# Mutating a minibinder against a DUF4253 protein

The target is a DUF4253 domain-containing protein from Actinomycetes.

Target sequence: MGWQGPVNHHPPSPLSAMLRSWEDRFGVRVVRVGFDTLDVSVAAPPVTEEHALHVAAEHFAFCPDNVQQGPETLREYAKAIQGGNSWSFWWD

Starting binder: SPSPRDIYFAFRALEYANSGDEKAFEGFIKDFGKQIPEMTDKEKKQFKFMSKIFIEKFDLLQAAKNN

Every structure here, and every gain, loss or tie, is computed rather than measured.

## Tyrosine in place of Phe11

What does an added hydroxyl do in the binder's first helix?

Result: The modelled interaction gets weaker. Phe11 nestles against the target's Pro14, Leu15, Met18 and Ala61, whereas tyrosine loses Leu15. This greasy patch probably suits a polar tip poorly.

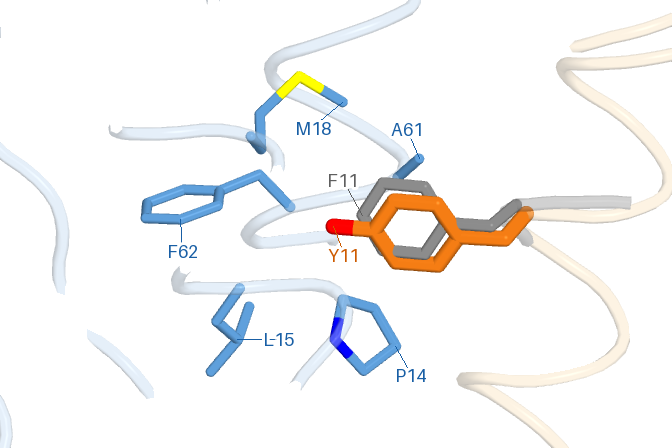
Tyrosine in place of Phe11 near the target's Pro14, Leu15 and Met18, with the old side chain gray, the new orange and target residues blue. These views use one predicted model apiece and draw its polar contacts as dashes; the text goes by what most predictions agree on, which may be fewer bonds.

## Lysine in place of Ile53

How does a charge fare in the binder's third helix?

Result: The modelled interaction weakens sharply, and the mutant cannot be placed reliably. Ile53 lies against the target's Phe60 and Leu74, where burying a charge would likely be costly.

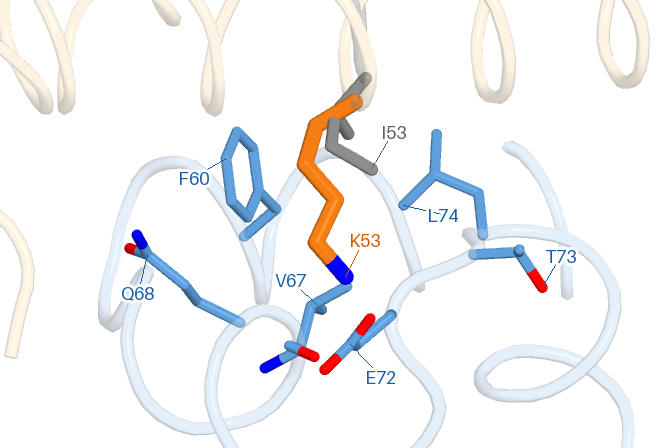
Lysine at 53, overlaid on the earlier pose, near the target's Phe60 and Leu74.

## Valine in place of Phe49, tyrosine in place of Phe54, glutamine in place of Leu60

What follows from reshaping the third helix?

Result: A much weaker modelled interaction, with no trustworthy pose. Both original phenylalanines touch the target's Phe60, and the leucine meets its Leu53 and Arg75. Smaller or more polar replacements may spoil this packing, though no single mutation can be blamed.

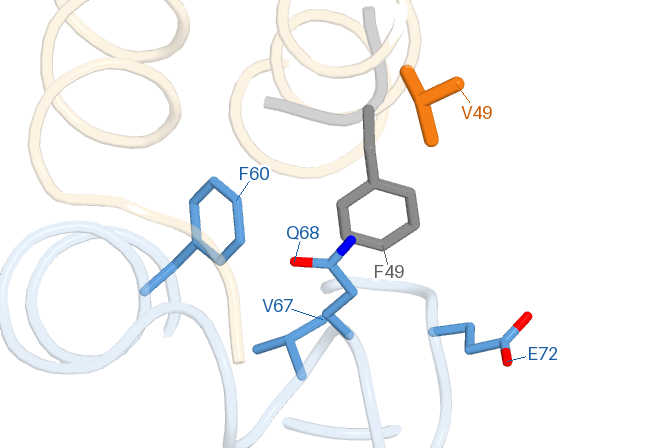
Valine at 49, overlaid on the earlier pose, near the target's Phe60 and Gln68.

## Methionine in place of Gln46

What if a third-helix amide turns nonpolar?

Result: The modelled interaction gets stronger, and this mutant becomes the incumbent. Glutamine hydrogen-bonds to the target's Gln68, while methionine rests against both Gln68 and Pro64. Covering the proline ring plausibly outweighs an exposed hydrogen bond, for which water competes.

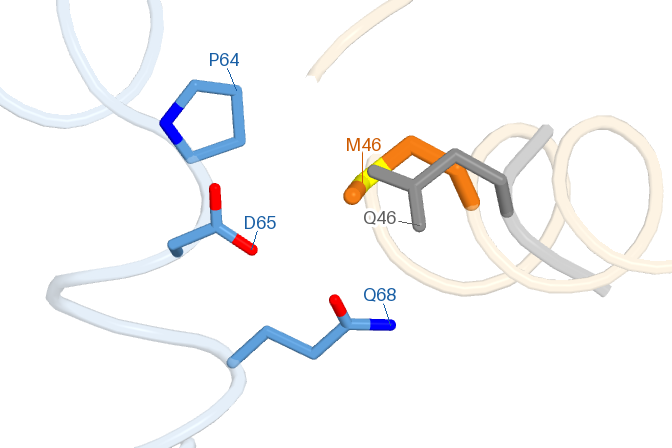
Methionine at 46 beside the target's Pro64 and Gln68.

## Arginine in place of Lys42

Are the two positive side chains interchangeable in the third helix?

Result: The modelled interaction is far weaker. Lysine only grazes the target's Asp92, and arginine forms a salt bridge with its Asp65. That looks favorable, so the contacts leave the loss unexplained.

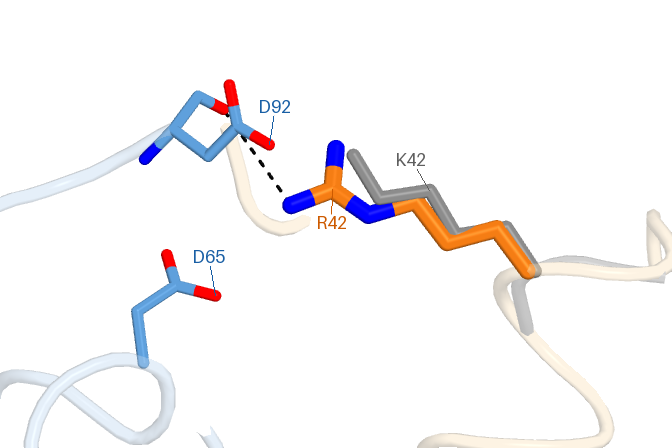
Arginine at 42 with the target's Asp65 and Asp92.

## Tyrosine in place of Phe11, tryptophan in place of Phe54, valine in place of Leu60

How do larger rings combine with a shorter branch?

Result: They weaken the modelled interaction greatly. Tryptophan adds the target's Ala57, but tyrosine loses its Leu15 and Phe62, and valine its Arg75. Tyrosine is already unfavorable alone, so it probably contributes.

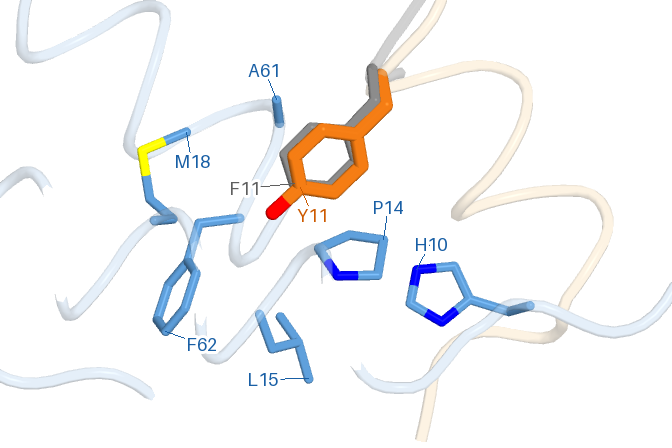
Tyrosine at 11 near the target's Pro14, Leu15 and Phe62.

## Histidine in place of Phe11, tyrosine in place of Phe49, valine in place of Glu56

What about more polar rings and one less acid?

Result: The modelled interaction becomes much weaker, leaving the pose uncertain. Both phenylalanines sit on largely nonpolar surface, and Glu56 hydrogen-bonds to the backbone of the target's Leu74 and Arg75, which valine's side chain cannot do. Any of these mutations could matter.

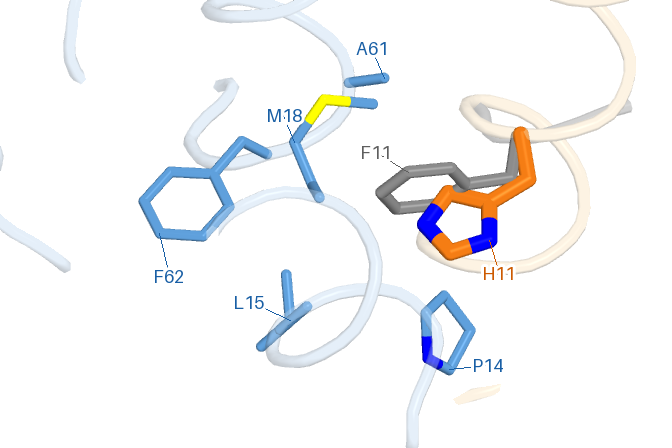
Histidine at 11, overlaid on the earlier pose, near the target's Pro14 and Met18.

## Alanine in place of Pro2

How does the binder's opening loop respond to losing a proline?

Result: The modelled interaction is much weaker. Proline leans on the target's Trp91, whereas alanine merely brushes its Pro64 and Asp65. Proline's rigid ring may both hold the loop and fit the aromatic face.

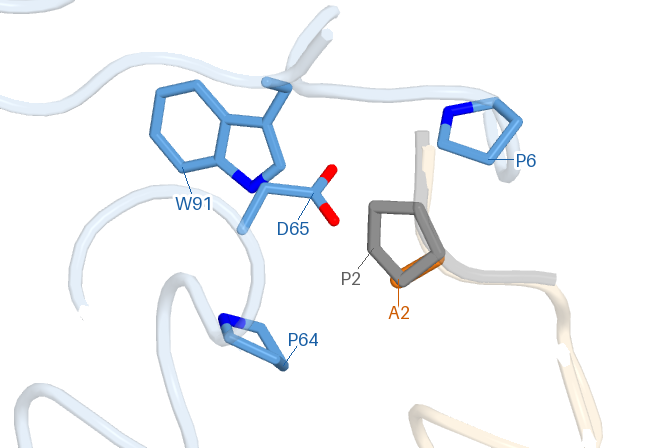
Alanine at 2 near the target's Pro64, Asp65 and Trp91.

## Serine in place of Phe11

What does a small polar residue do here?

Result: It leaves the modelled interaction far weaker, with no dependable pose. Serine presumably cannot fill the space Phe11 occupies among the target's Pro14, Leu15, Ala61 and Phe62.

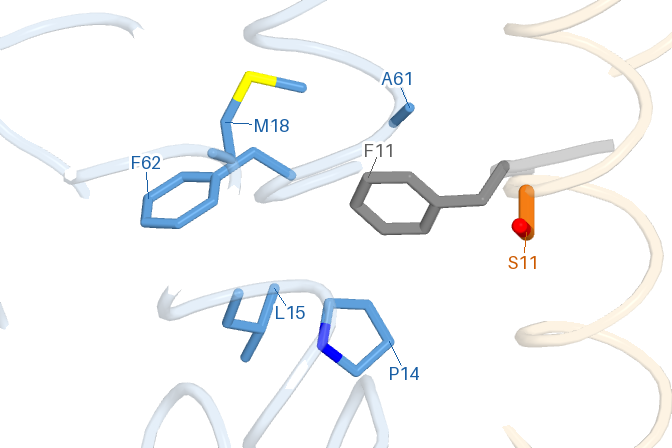
Serine at 11 with the target's Pro14, Leu15 and Phe62.

## Methionine in place of Ser1, glutamine in place of Met50, tyrosine in place of Lys57

What comes of changing the loop and third helix together?

Result: A stronger modelled interaction, and a new incumbent carrying all three mutations. Met1 keeps the backbone hydrogen bond to the target's Asp92 and adds packing on its Trp91. Gln50 stays against the target's Phe60. Like lysine, Tyr57 touches the target's Leu53, Ala57 and Leu74 and hydrogen-bonds to its His54. An uncharged ring may suit that surface better, but the credit cannot be divided.

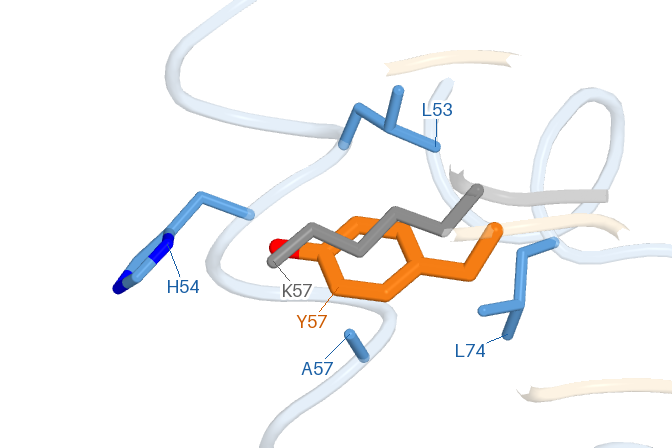
Tyrosine at 57 among the target's Leu53, His54, Ala57 and Leu74.

## Arginine in place of Lys42, on the new incumbent

How does this mutation behave in a different background?

Result: The modelled interaction is essentially unchanged, so lysine stays. Neither side chain makes lasting contact with the target now. The earlier penalty apparently depends on context.

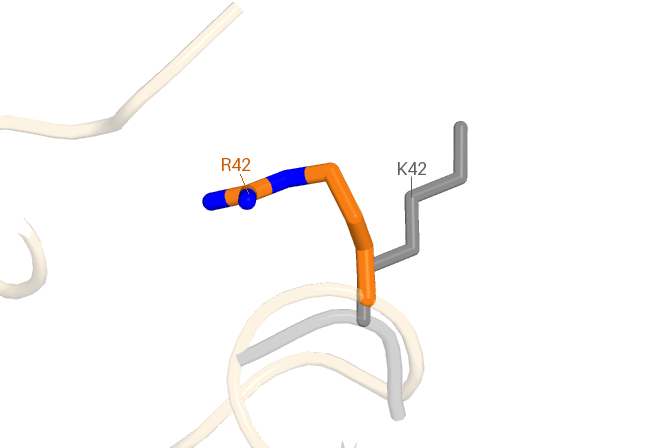
Arginine at 42, with no target residue close enough to draw.

## Isoleucine in place of Ala64

What does extra bulk do near the third helix's end?

Result: The modelled interaction holds level, and alanine remains. Isoleucine reaches the target's Glu50, where alanine has no stable contact, but a charged partner probably offers a greasy side chain little.

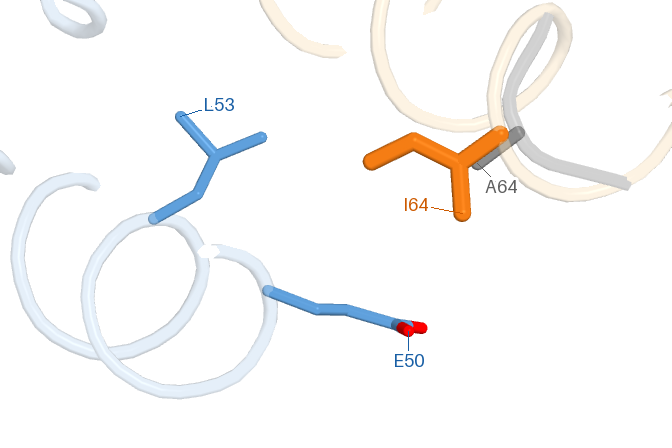
Isoleucine at 64 near the target's Glu50 and Leu53.

## Asparagine in place of Met1, methionine in place of Phe49, asparagine in place of Ile53

How do two amides and a flexible chain compare?

Result: This mutant's modelled interaction is weaker. Asn1 gives up the target's Trp91, Met49 its Val67 and Asn53 its Leu74. Each sheds nonpolar packing, a plausible shared cause.

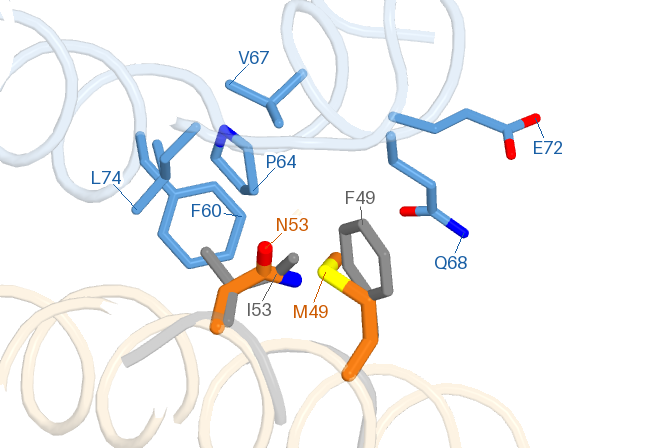
Methionine at 49 and asparagine at 53 near the target's Phe60, Val67 and Leu74.

## Serine in place of Met1, alanine in place of Ile36, arginine in place of Gln50

What happens when two side chains shrink and another gains a charge?

Result: The modelled interaction hardly moves, and the incumbent stands. Ser1 loses the target's Trp91 and its bond to Asp92, while Arg50 hydrogen-bonds to the backbone of the target's Phe60 and Ala61. These effects may cancel. The binder's position 36, in its second helix, has no persistent target contact either way.

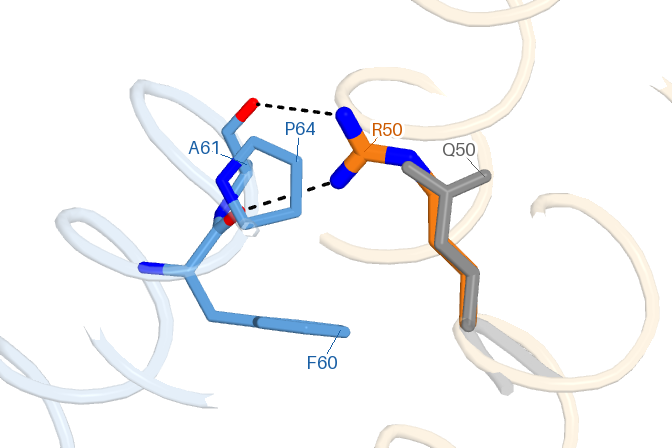
Arginine at 50 beside the target's Phe60, Ala61 and Pro64.

## Isoleucine in place of Ser51

What if a third-helix serine turns greasy?

Result: There is no real change in the modelled interaction, so serine is kept. Neither residue engages the target steadily, and the contacts gained by the binder's Ile53 and Glu56 bring no evident benefit.

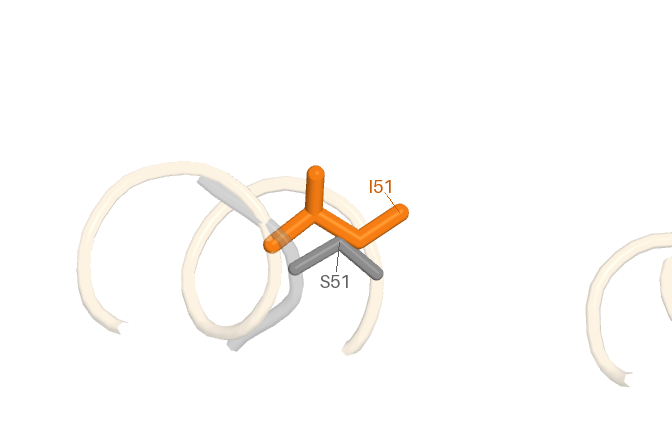
Isoleucine at 51, with no target residue near enough to show.

## Phenylalanine in place of Ala10, tyrosine in place of Phe11, tryptophan in place of Tyr57

How does added aromatic bulk play out on two helices?

Result: The modelled interaction gets far weaker. Phe10 reaches the target's Phe60 and Pro64, but Tyr11 loses its Leu15, Ala61 and Phe62, and Trp57 hydrogen-bonds to its Leu53 backbone instead of His54. The binder shifts, and its opening loop leaves the target's Trp91 and Asp92, perhaps through crowding.

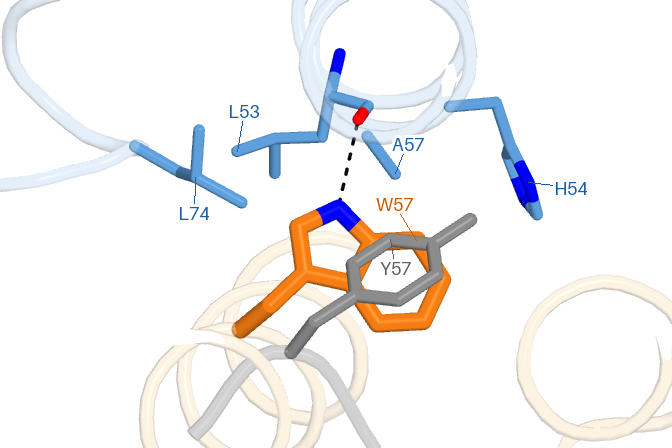
Tryptophan at 57 with the target's Leu53, His54 and Leu74.

## Methionine in place of Phe49

What does this mutation do alone?

Result: It weakens the modelled interaction. Methionine keeps the target's Phe60 and Gln68 but misses Val67, and the binder's Met1 loses its backbone bond to the target's Asp92. A broad ring seems to fit better than a slender chain.

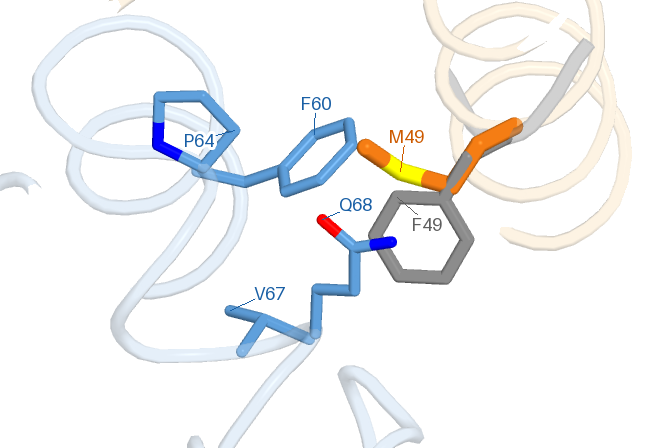
Methionine at 49 near the target's Phe60, Val67 and Gln68.

## Isoleucine in place of Leu14

Does branching matter on the first helix?

Result: The modelled interaction stays about the same, and leucine is retained. Isoleucine keeps the target's Ala57 but drops its Glu58 and Ala61. New contacts from the binder's Glu56 may compensate.

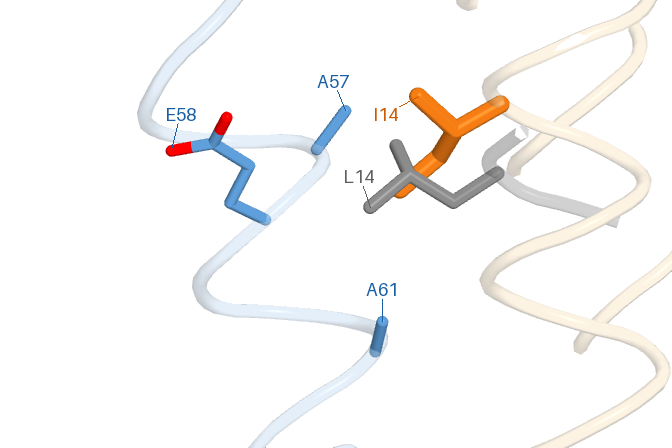
Isoleucine at 14 near the target's Ala57, Glu58 and Ala61.

## Phenylalanine in place of Gln50

How does a ring compare with the amide?

Result: The modelled interaction comes out weaker, although phenylalanine adds the target's Pro64 to glutamine's contact with Phe60. The contacts alone do not account for this.

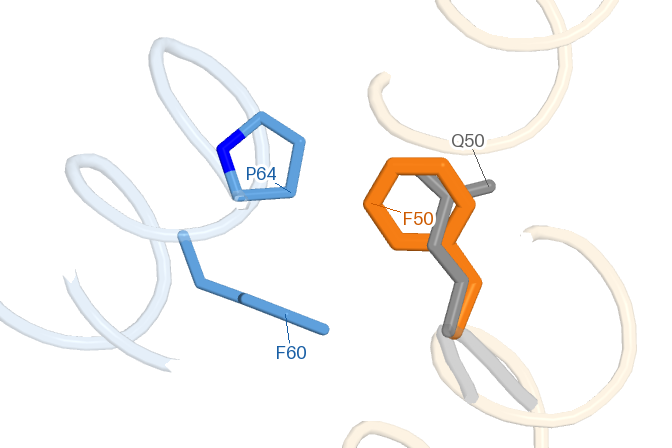
Phenylalanine at 50 beside the target's Phe60 and Pro64.

## What this target wants

The best design carries Met1, Met46, Gln50 and Tyr57. Its interface is confidently predicted, and its modelled interaction is far stronger than the starting binder's.

Final binder: MPSPRDIYFAFRALEYANSGDEKAFEGFIKDFGKQIPEMTDKEKKMFKFQSKIFIEYFDLLQAAKNN

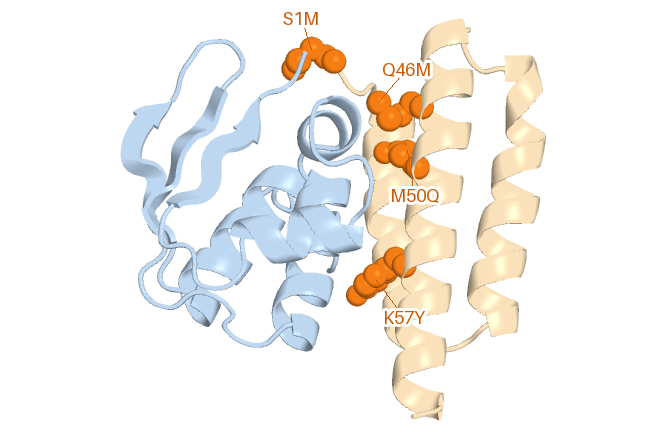
The final complex, with the target pale blue, the binder pale orange and mutated side chains as orange spheres.

The predictions favor close-fitting nonpolar side chains at the center. The binder's Phe11 covers the target's Pro14, Leu15 and Met18, while its Phe49, Ile53 and Phe54 surround the target's Phe60. At the edges, they favor the binder's Pro2 against the target's Trp91 and its Met46 against the target's Pro64.

The binder's Tyr57, which combines packing with a hydrogen bond to the target's His54, is favored only as part of a group. Binder position 50 seems to prefer a flexible chain, even a polar one, to a ring, and positions 14, 51 and 64 tolerate isoleucine without gain.

The predictions argue against polar groups at binder positions 11 and 53, against giving up the rings at 2 and 49, and against assuming that an extra contact or salt bridge means a better design.